# Editing a minibinder against a tRNA methyltransferase

An arginine stands beside a patch of nonpolar side chains on the strands of our target, tRNA (guanine(46)-N(7))-methyltransferase from Bacteroidota. A 77-residue minibinder is modelled against this surface.

Target sequence: MIKKTYIKNAKLKWFESDTVFDALYPINIQTLAKKHWTPIDVAKTAAEFLAIEPNSKILDIGSGVGKFCLTAAFFHPNNLFFGIEQRENLVEIAKQTQLKLGLKNILFMCGNVMEVDFSAYNHFYFYNAFFENIAGTDKIDEDIPYSIQKYNTYNLFLNKQLQKKPAGTRLVTFHSLENEVPKNFMLVDAKMDNLLKFWIKTS

Starting binder: MKTRAERGLDKLVEGAEETGEVETNLSVLRDIARILLEKMRRGEYGEYVRDYSSVEELEELFDRYEERLREVRERLR

Here is the predicted structure of the unmutated complex.
């Protein structure tokens, strides 16, 4: 039971490919997009799973330049999408792109995810770009342990917050580690060689 | 040894016993069943249902868990 998009004309073409969509961004952001932003097809597939109820609130944890939220909001006008991102310049780019696309069902927030009230949201999207950066690291001994400790602190916080959500809470993870998702989330689907995973909380 | 699906679905039953939220957990069970059965009928089941060889086996799993949740409802009356 797939909801139909209500925006069919010129703006639909922006979502035909990542190359076309990324042209909405400044040129320096386009060169970063290949490794750091949610691909359009991933965002469409994730949003289809998360936008299950009308008026539900979906939080993108680490929203970057907003590509998930922008895509999801375009195809799901009856849902509300929220992005939390620490990097102010990325949040501003996301907001400007939202204005260009005329999308009204998005709020981009600049801040630390550890200060977010997870009770305000129904379902969640998480793209762990941080893991890819660690996996390719040079050997800088003291910096490496500190980066891993920060990563673990964020993951413990996210795990605890997701554990508090009720049964039926939906989560999509892209490039996640197995220990980032609480044990009470059941894997119900996986795509892209298990890089894109679909979870429903069972307790 | 329990399957991944069984371990997840046990939590729905345990949660309903603990919270009394049986109707919510029945709704969640039916959502999960719809997703997994549809994928298996299309031949798209992978590692997440790898312990089941047929749609009928998976249907039996969900029927068992629905019955367990109904039993919790009866005990709470």
């Amino acid at each position: 039971m797939i909801k139909k998009t209500y925006i069919k004309n010129a703006k639909l073409k922006w979502f035909e490919s990542d190359t076309v969509f990324d042209a909405l961004y400044p040129i320096n952001i386009q060169t970063l997009a290949k490794k750091h932003w949610t691909p359009i097809d991933v965002a469409k597939t994730a949003a289809e799973f998360l936008a299950i109820e009308p008026n539900s609130k979906i939080l993108d944890i680490g929203s970057g330049v907003g590509k998930f939220c922008l895509t999801a909001a375009f195809f799901h006008p009856n849902n509300l999408f929220f992005g939390i991102e620490q990097r102010e310049n990325l949040v501003e780019i996301a907001k400007q792109t939202q204005l260009k696309l005329g999308l009204k069902n998005i709020l981009f927030m600049c801040g630390n995810v550890m200060e977010v009230d997870f009770s305000a949201y129904n379902h969640f999207y998480f793209y762990n770009a941080f893991f890819e950066n660690i996996a390719g690291t040079d050997k800088i001994d003291e910096d490496i342990p500190y980066s891993i400790q920060k990563y673990n602190t964020y993951n413990l916080f996210l795990n605890k917050q997701l554990q508090k959500k009720p049964a039926g809470t939906r989560l999509v993870t892209f490039h996640s580690l197995e220990n980032e998702v609480p044990k009470n989330f059941m894997l119900v689907d996986a795509k892209m060689d298990n890089l894109l995973k679909f979870w429903i909380k069972t307790s | 040894m329990k399957t991944r699906a069984e371990r997840g679905l046990d939590k729905l039953v345990e949660g309903a016993e603990e919270t009394g939220e049986v109707e919510t957990n029945l709704s969640v069970l039916r959502d999960i069943a719809r997703i997994l059965l549809e994928k298996m009928r299309r031949g798209e089941y992978g590692e997440y249902v790898r312990d089941y060889s047929s749609v009928e086996e998976l249907e039996e799993l969900f029927d068992r868990y629905e019955e367990r949740l109904r039993e919790v409802r009866e005990r709470l009356r």

All structures and outcomes here are computed, so every verdict is a prediction and none is a measurement.

At the start, the binder's first helix lies against target M186 and T202. Its second helix covers target A167, G168, M186, V188 and I200, with salt bridges to R170 and D189, and a binder loop reaches target L187. Each design makes one edit to the parent sequence, meaning the best binder so far.

1. Binder K11, in the first helix, rests against target T202. Does K11T improve predicted binding, or is it a liability? Neither; it's neutral. Threonine touches target T202 and S203, so the long, charged side chain seems dispensable. The parent sequence stays.

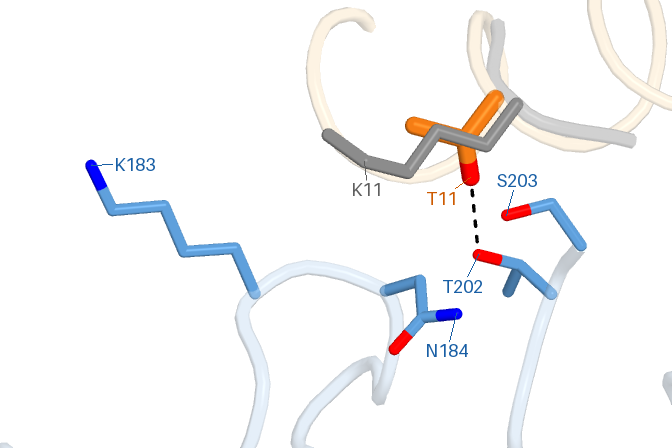
K11T near target K183, N184, T202 and S203, with the old side chain in gray, the new one in orange and the target's residues in blue. In every panel, a dashed line is a polar contact in that particular model; some don't hold up in repeat predictions, and the text doesn't count them.

2. Binder G8, also in the first helix, hydrogen-bonds through its backbone to target T202. Is G8F deleterious to modelled binding? No, it is neutral, and it is not kept. The ring lies against target N184, F185 and M186, and the backbone bond survives. Binder L9 loses touch with target M186, however, which may cancel the gain.

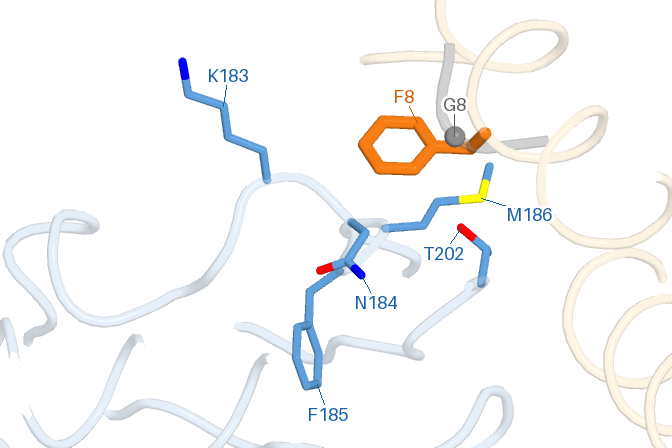
G8F beside target K183, N184, F185, M186 and T202.

3. Binder D31, in the second helix, forms a salt bridge with target R170. If you tried D31F, what would you anticipate for binding? A steep predicted decline, which rules the edit out. The binder can no longer be placed reliably on the target. Losing the charge pair is a likely cause, though the ring's bulk could also contribute.

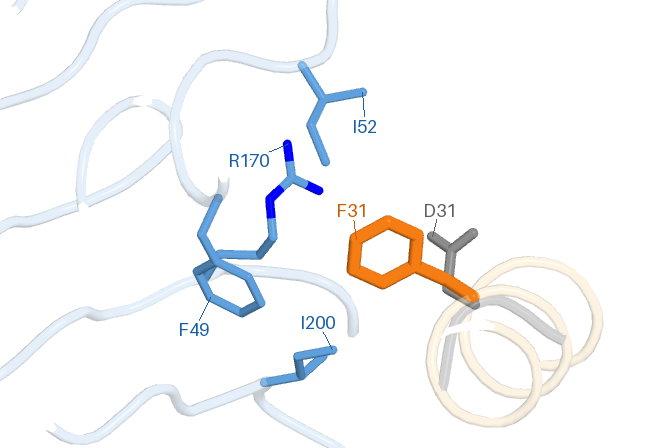
D31F with target F49, I52, R170 and I200.

4. Binder Y48, in the loop, leans on target L187. Which better describes the Y48K variant: a stronger binder than the parent sequence, or a weaker one? A much weaker one, by prediction, and it is dropped. No dependable bound arrangement emerges. A long, positively charged side chain may be poorly suited to this largely nonpolar stretch of strand.

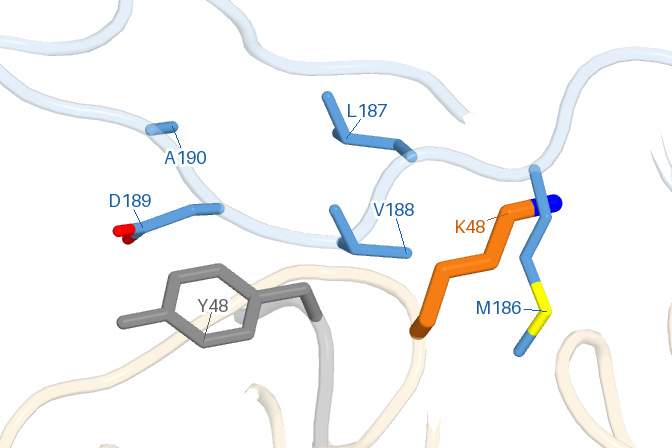
Y48K by the target strand from M186 to A190.

5. Binder T24, in the second helix, only grazes target A167. What happens to affinity when T24R is introduced? Predicted affinity rises sharply. Arginine settles against target P166 and A167. No salt bridge appears, so the benefit probably comes from its long side chain covering a loop that threonine hardly reaches. T24R joins the parent sequence.

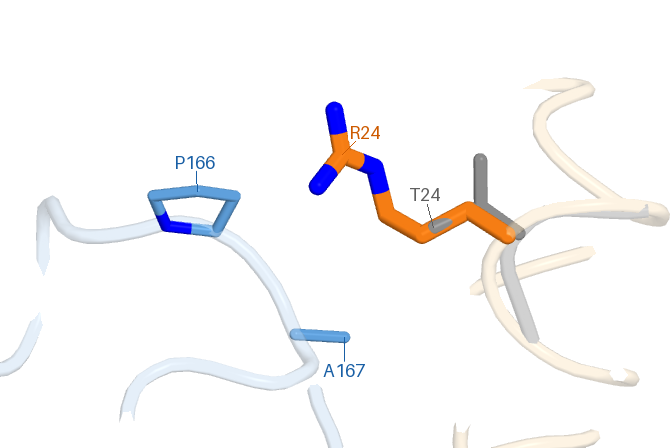
T24R next to target P166 and A167.

6. Binder L12, in the first helix, sits against target T202, and their backbones share a hydrogen bond. Does L12F improve binding, or is it a liability? It's a severe liability in the model, and leucine stays. The position of the bound binder becomes uncertain. Backbone bonding demands a close approach, which a larger, rigid ring may prevent.

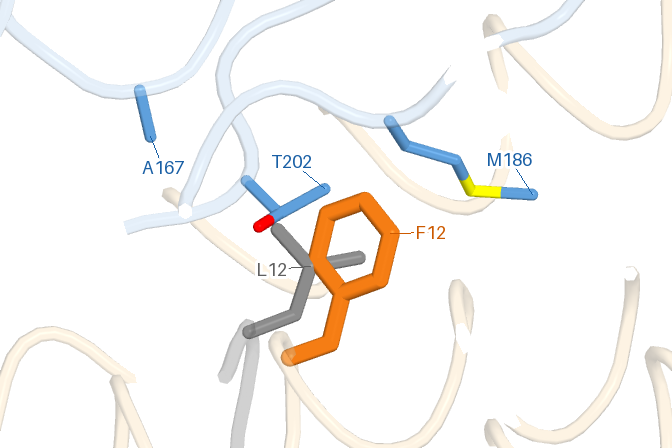
L12F among target A167, M186 and T202.

7. Binder K39, in the second helix, touches target D189 and forms a salt bridge with it. Is K39R deleterious to predicted binding? No, it is neutral, so lysine remains. Arginine keeps both interactions and adds a hydrogen bond to the backbone of target V188. Possibly offsetting this, binder E44 comes near the like-charged target D189, and binder G8 loses its bond to target T202.

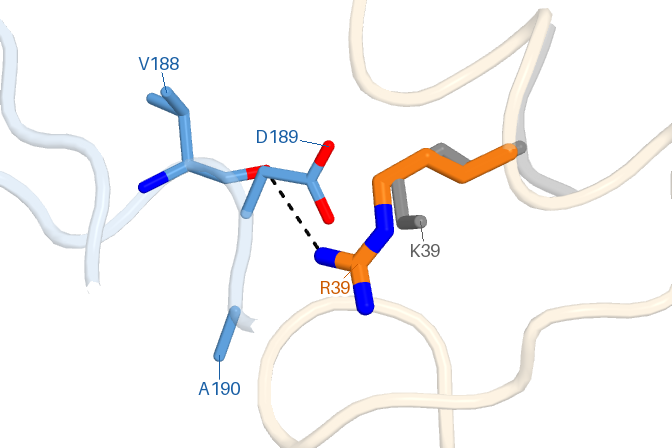
K39R alongside target V188, D189 and A190.

8. Binder K39 still pairs with target D189. What would you expect for binding from K39S? Essentially no change is predicted, and the parent sequence stands. Serine makes no lasting contact with the target, which suggests that this salt bridge adds little.

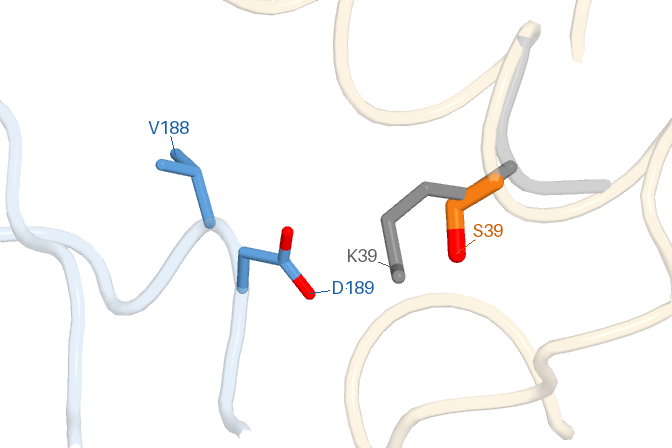
K39S with target V188 and D189.

9. Binder E47, in the loop, lies near target E178, another negative charge. Is the E47M variant a stronger binder than the parent sequence, or a weaker one? Neither; it is predicted to bind equivalently and is not adopted. Methionine removes the charge pairing and rests on target L187. The repulsion may be mild to begin with, as it often is where water screens charges.

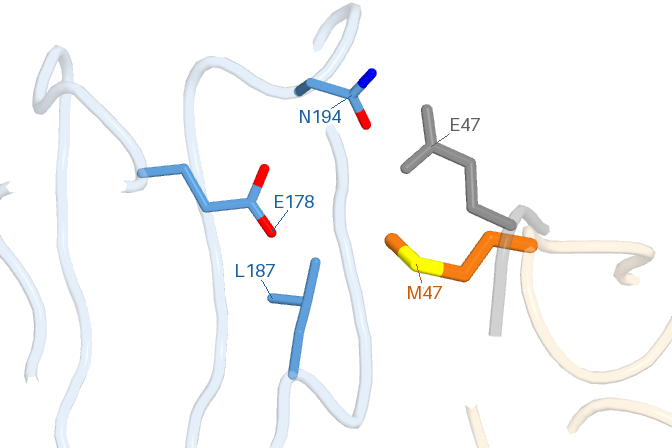
E47M near target E178, L187 and N194.

10. Binder K39 lies against target D189, salt-bridged to it. What happens to affinity with K39Y? Computed affinity falls steeply, and the edit is discarded. Tyrosine still touches target D189 but forms no salt bridge. Serine gives up that bridge without penalty, so the bulky, rigid ring is the likelier problem.

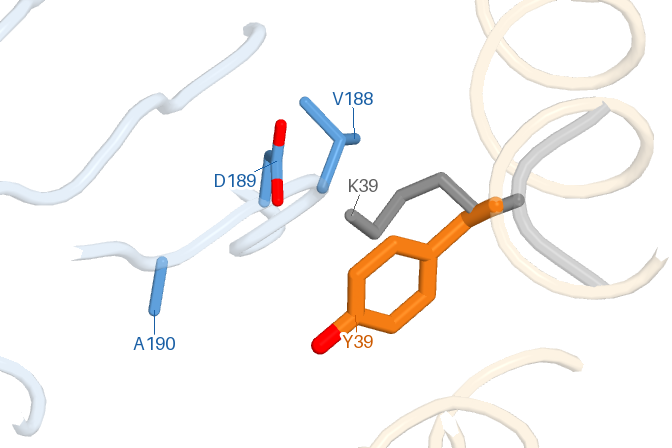
K39Y beside target V188, D189 and A190.

11. With T24R in place, binder K11 touches target N184 and T202. Does K11T now improve binding, or is it a liability? Neither; the prediction is again neutral, and lysine stays. Threonine trades those contacts for a hydrogen bond to target T202, apparently an even exchange.

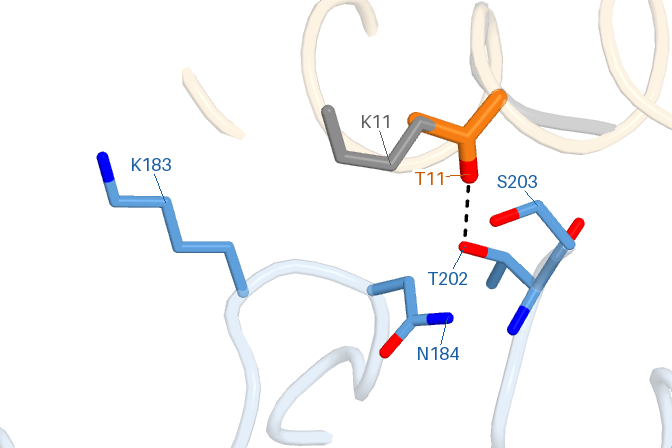
K11T with target K183, N184, T202 and S203.

12. Binder L36, in the second helix, presses against target V188. Is L36V deleterious to binding? No, it is neutral in the model, and the parent sequence is unchanged. Valine still reaches target V188, while binder K39 gains a hydrogen bond to the backbone of target A190. A somewhat smaller nonpolar side chain seems sufficient here.

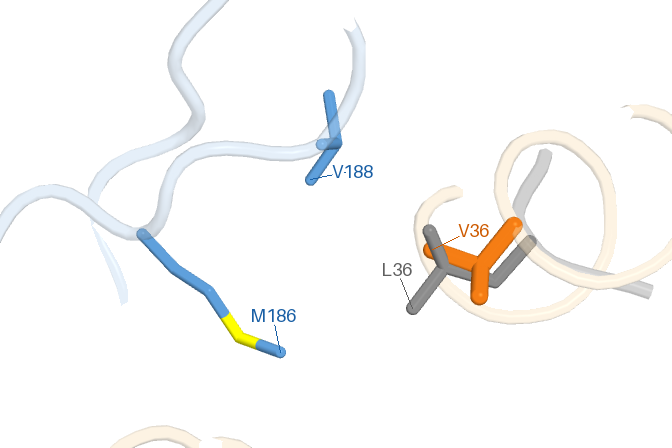
L36V facing target M186 and V188.

13. Binder G8 has no side chain and meets target T202 through a backbone hydrogen bond. If you tried G8L, what would you anticipate? A decline in predicted binding, so it is set aside. Leucine keeps the bond and touches target M186, but binder R24 loses contact with target A167. The binder may shift to accommodate it. Size alone is no explanation, since the larger phenylalanine is tolerated in the starting sequence.

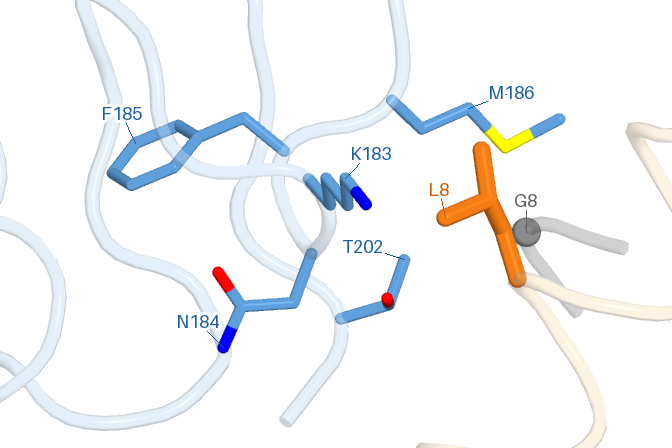
G8L near target K183, N184, F185, M186 and T202.

14. Binder G8 again offers only its backbone bond to target T202. Is the G8Q variant a stronger binder than the parent sequence, or a weaker one? A stronger one, as modelled. Glutamine lies against target M186 and hydrogen-bonds to T202 and the backbone of K183. Its amide can satisfy polar groups that leucine and phenylalanine side chains cannot, which plausibly explains the difference. The parent sequence becomes G8Q+T24R.

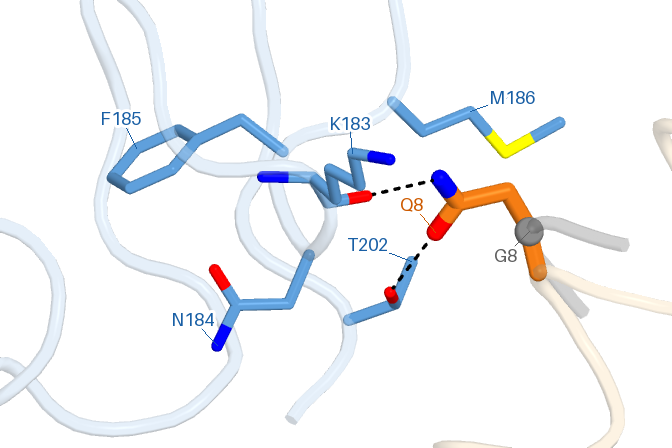
G8Q among target K183, N184, F185, M186 and T202.

15. In this parent sequence, binder K39 retains its contact and salt bridge with target D189. What happens to affinity when K39A is introduced? Predicted affinity holds steady, and the edit is not retained. Alanine has no persistent contact with the target and, like serine, suggests that the bridge is optional.

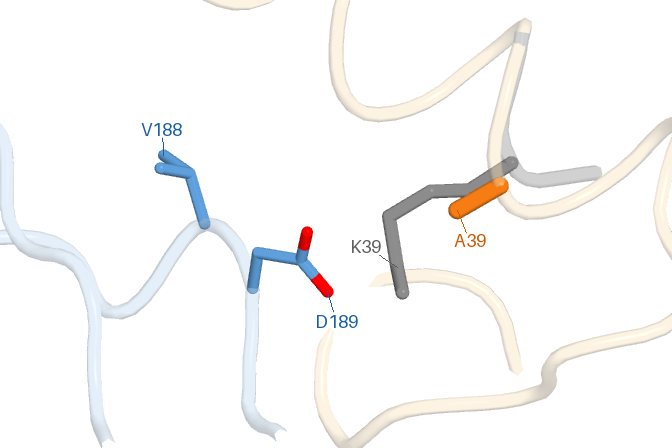
K39A with target V188 and D189.

16. Binder Y48 now rests on target M186 and L187. Does Y48S improve binding, or is it a liability? It improves computed binding. Serine touches target L187 and V188 and hydrogen-bonds to the V188 backbone. A small polar residue may let the loop nestle against the strand in a way that neither tyrosine nor lysine allows. Y48S is carried forward.

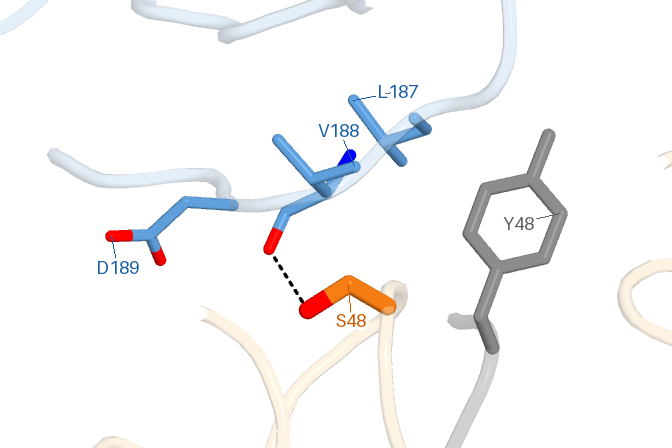
Y48S near target L187, V188 and D189, with the old binder laid onto the new pose.

17. With serine in the loop, binder K39 continues to touch and pair with target D189. Is K39A deleterious now? No, it is predicted to be neutral, and lysine is kept. Alanine again makes no steady contact. Binder V28 loses touch with target A167 and binder E47 moves away from the like-charged target E178, small changes that may balance.

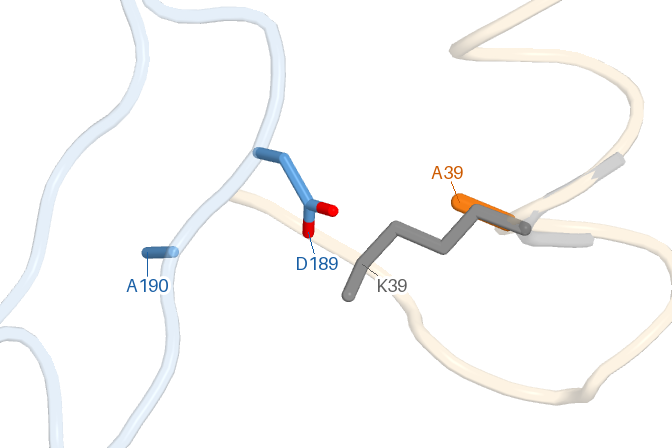
K39A by target D189 and A190.

18. Binder K39 holds the same contact and salt bridge with target D189. What would you anticipate from K39Y in this background? A decline in modelled binding, so the parent sequence stands. Tyrosine touches target D189 without the bridge, and the departure of binder E44 from that like charge does not rescue it. Since arginine, serine and alanine are all tolerated, the ring again seems the likely cause.

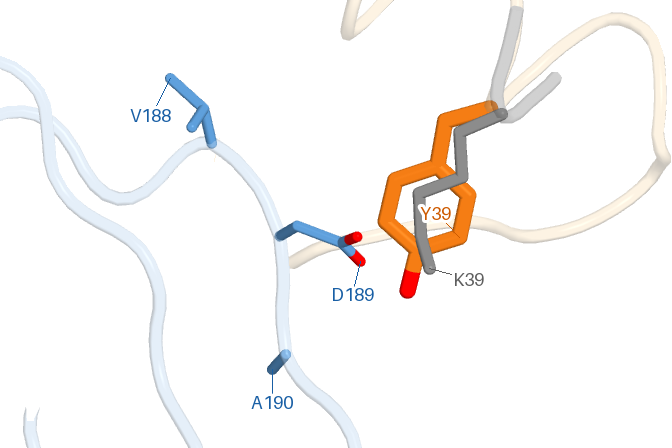
K39Y alongside target V188, D189 and A190.

The best design is G8Q+T24R+Y48S. It has a confidently modelled interface and is predicted to bind far better than the starting sequence.

Final binder: MKTRAERQLDKLVEGAEETGEVERNLSVLRDIARILLEKMRRGEYGESVRDYSSVEELEELFDRYEERLREVRERLR

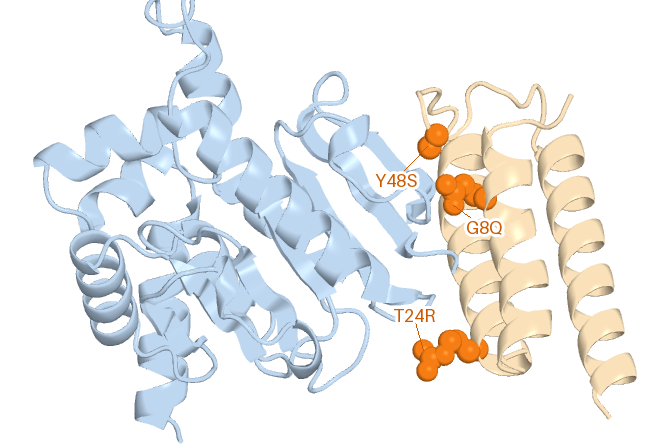
The whole final complex, with the target in pale blue, the binder in pale orange and the side chains that differ from the start as orange spheres.

What does this target want from a binder? The predictions favor a nonpolar center with well-placed polar groups around it. Binder L9, V28, I32, I35 and L36 cover target A167, G168, M186, V188 and I200, although only position 36 is tested, and it also accepts valine. They favor keeping binder L12 close against target T202 and binder D31 paired with target R170.

The predicted gains come from a long arginine at binder position 24 against the target loop at A167, a glutamine at 8 bonding to target K183 and T202, and a small serine at 48 bonding to the backbone of target V188. There is latitude for threonine at binder position 11, methionine at 47, and arginine, serine or alanine at 39. The predictions argue against phenylalanine at 12 or 31, tyrosine at 39, leucine at 8 and lysine at 48.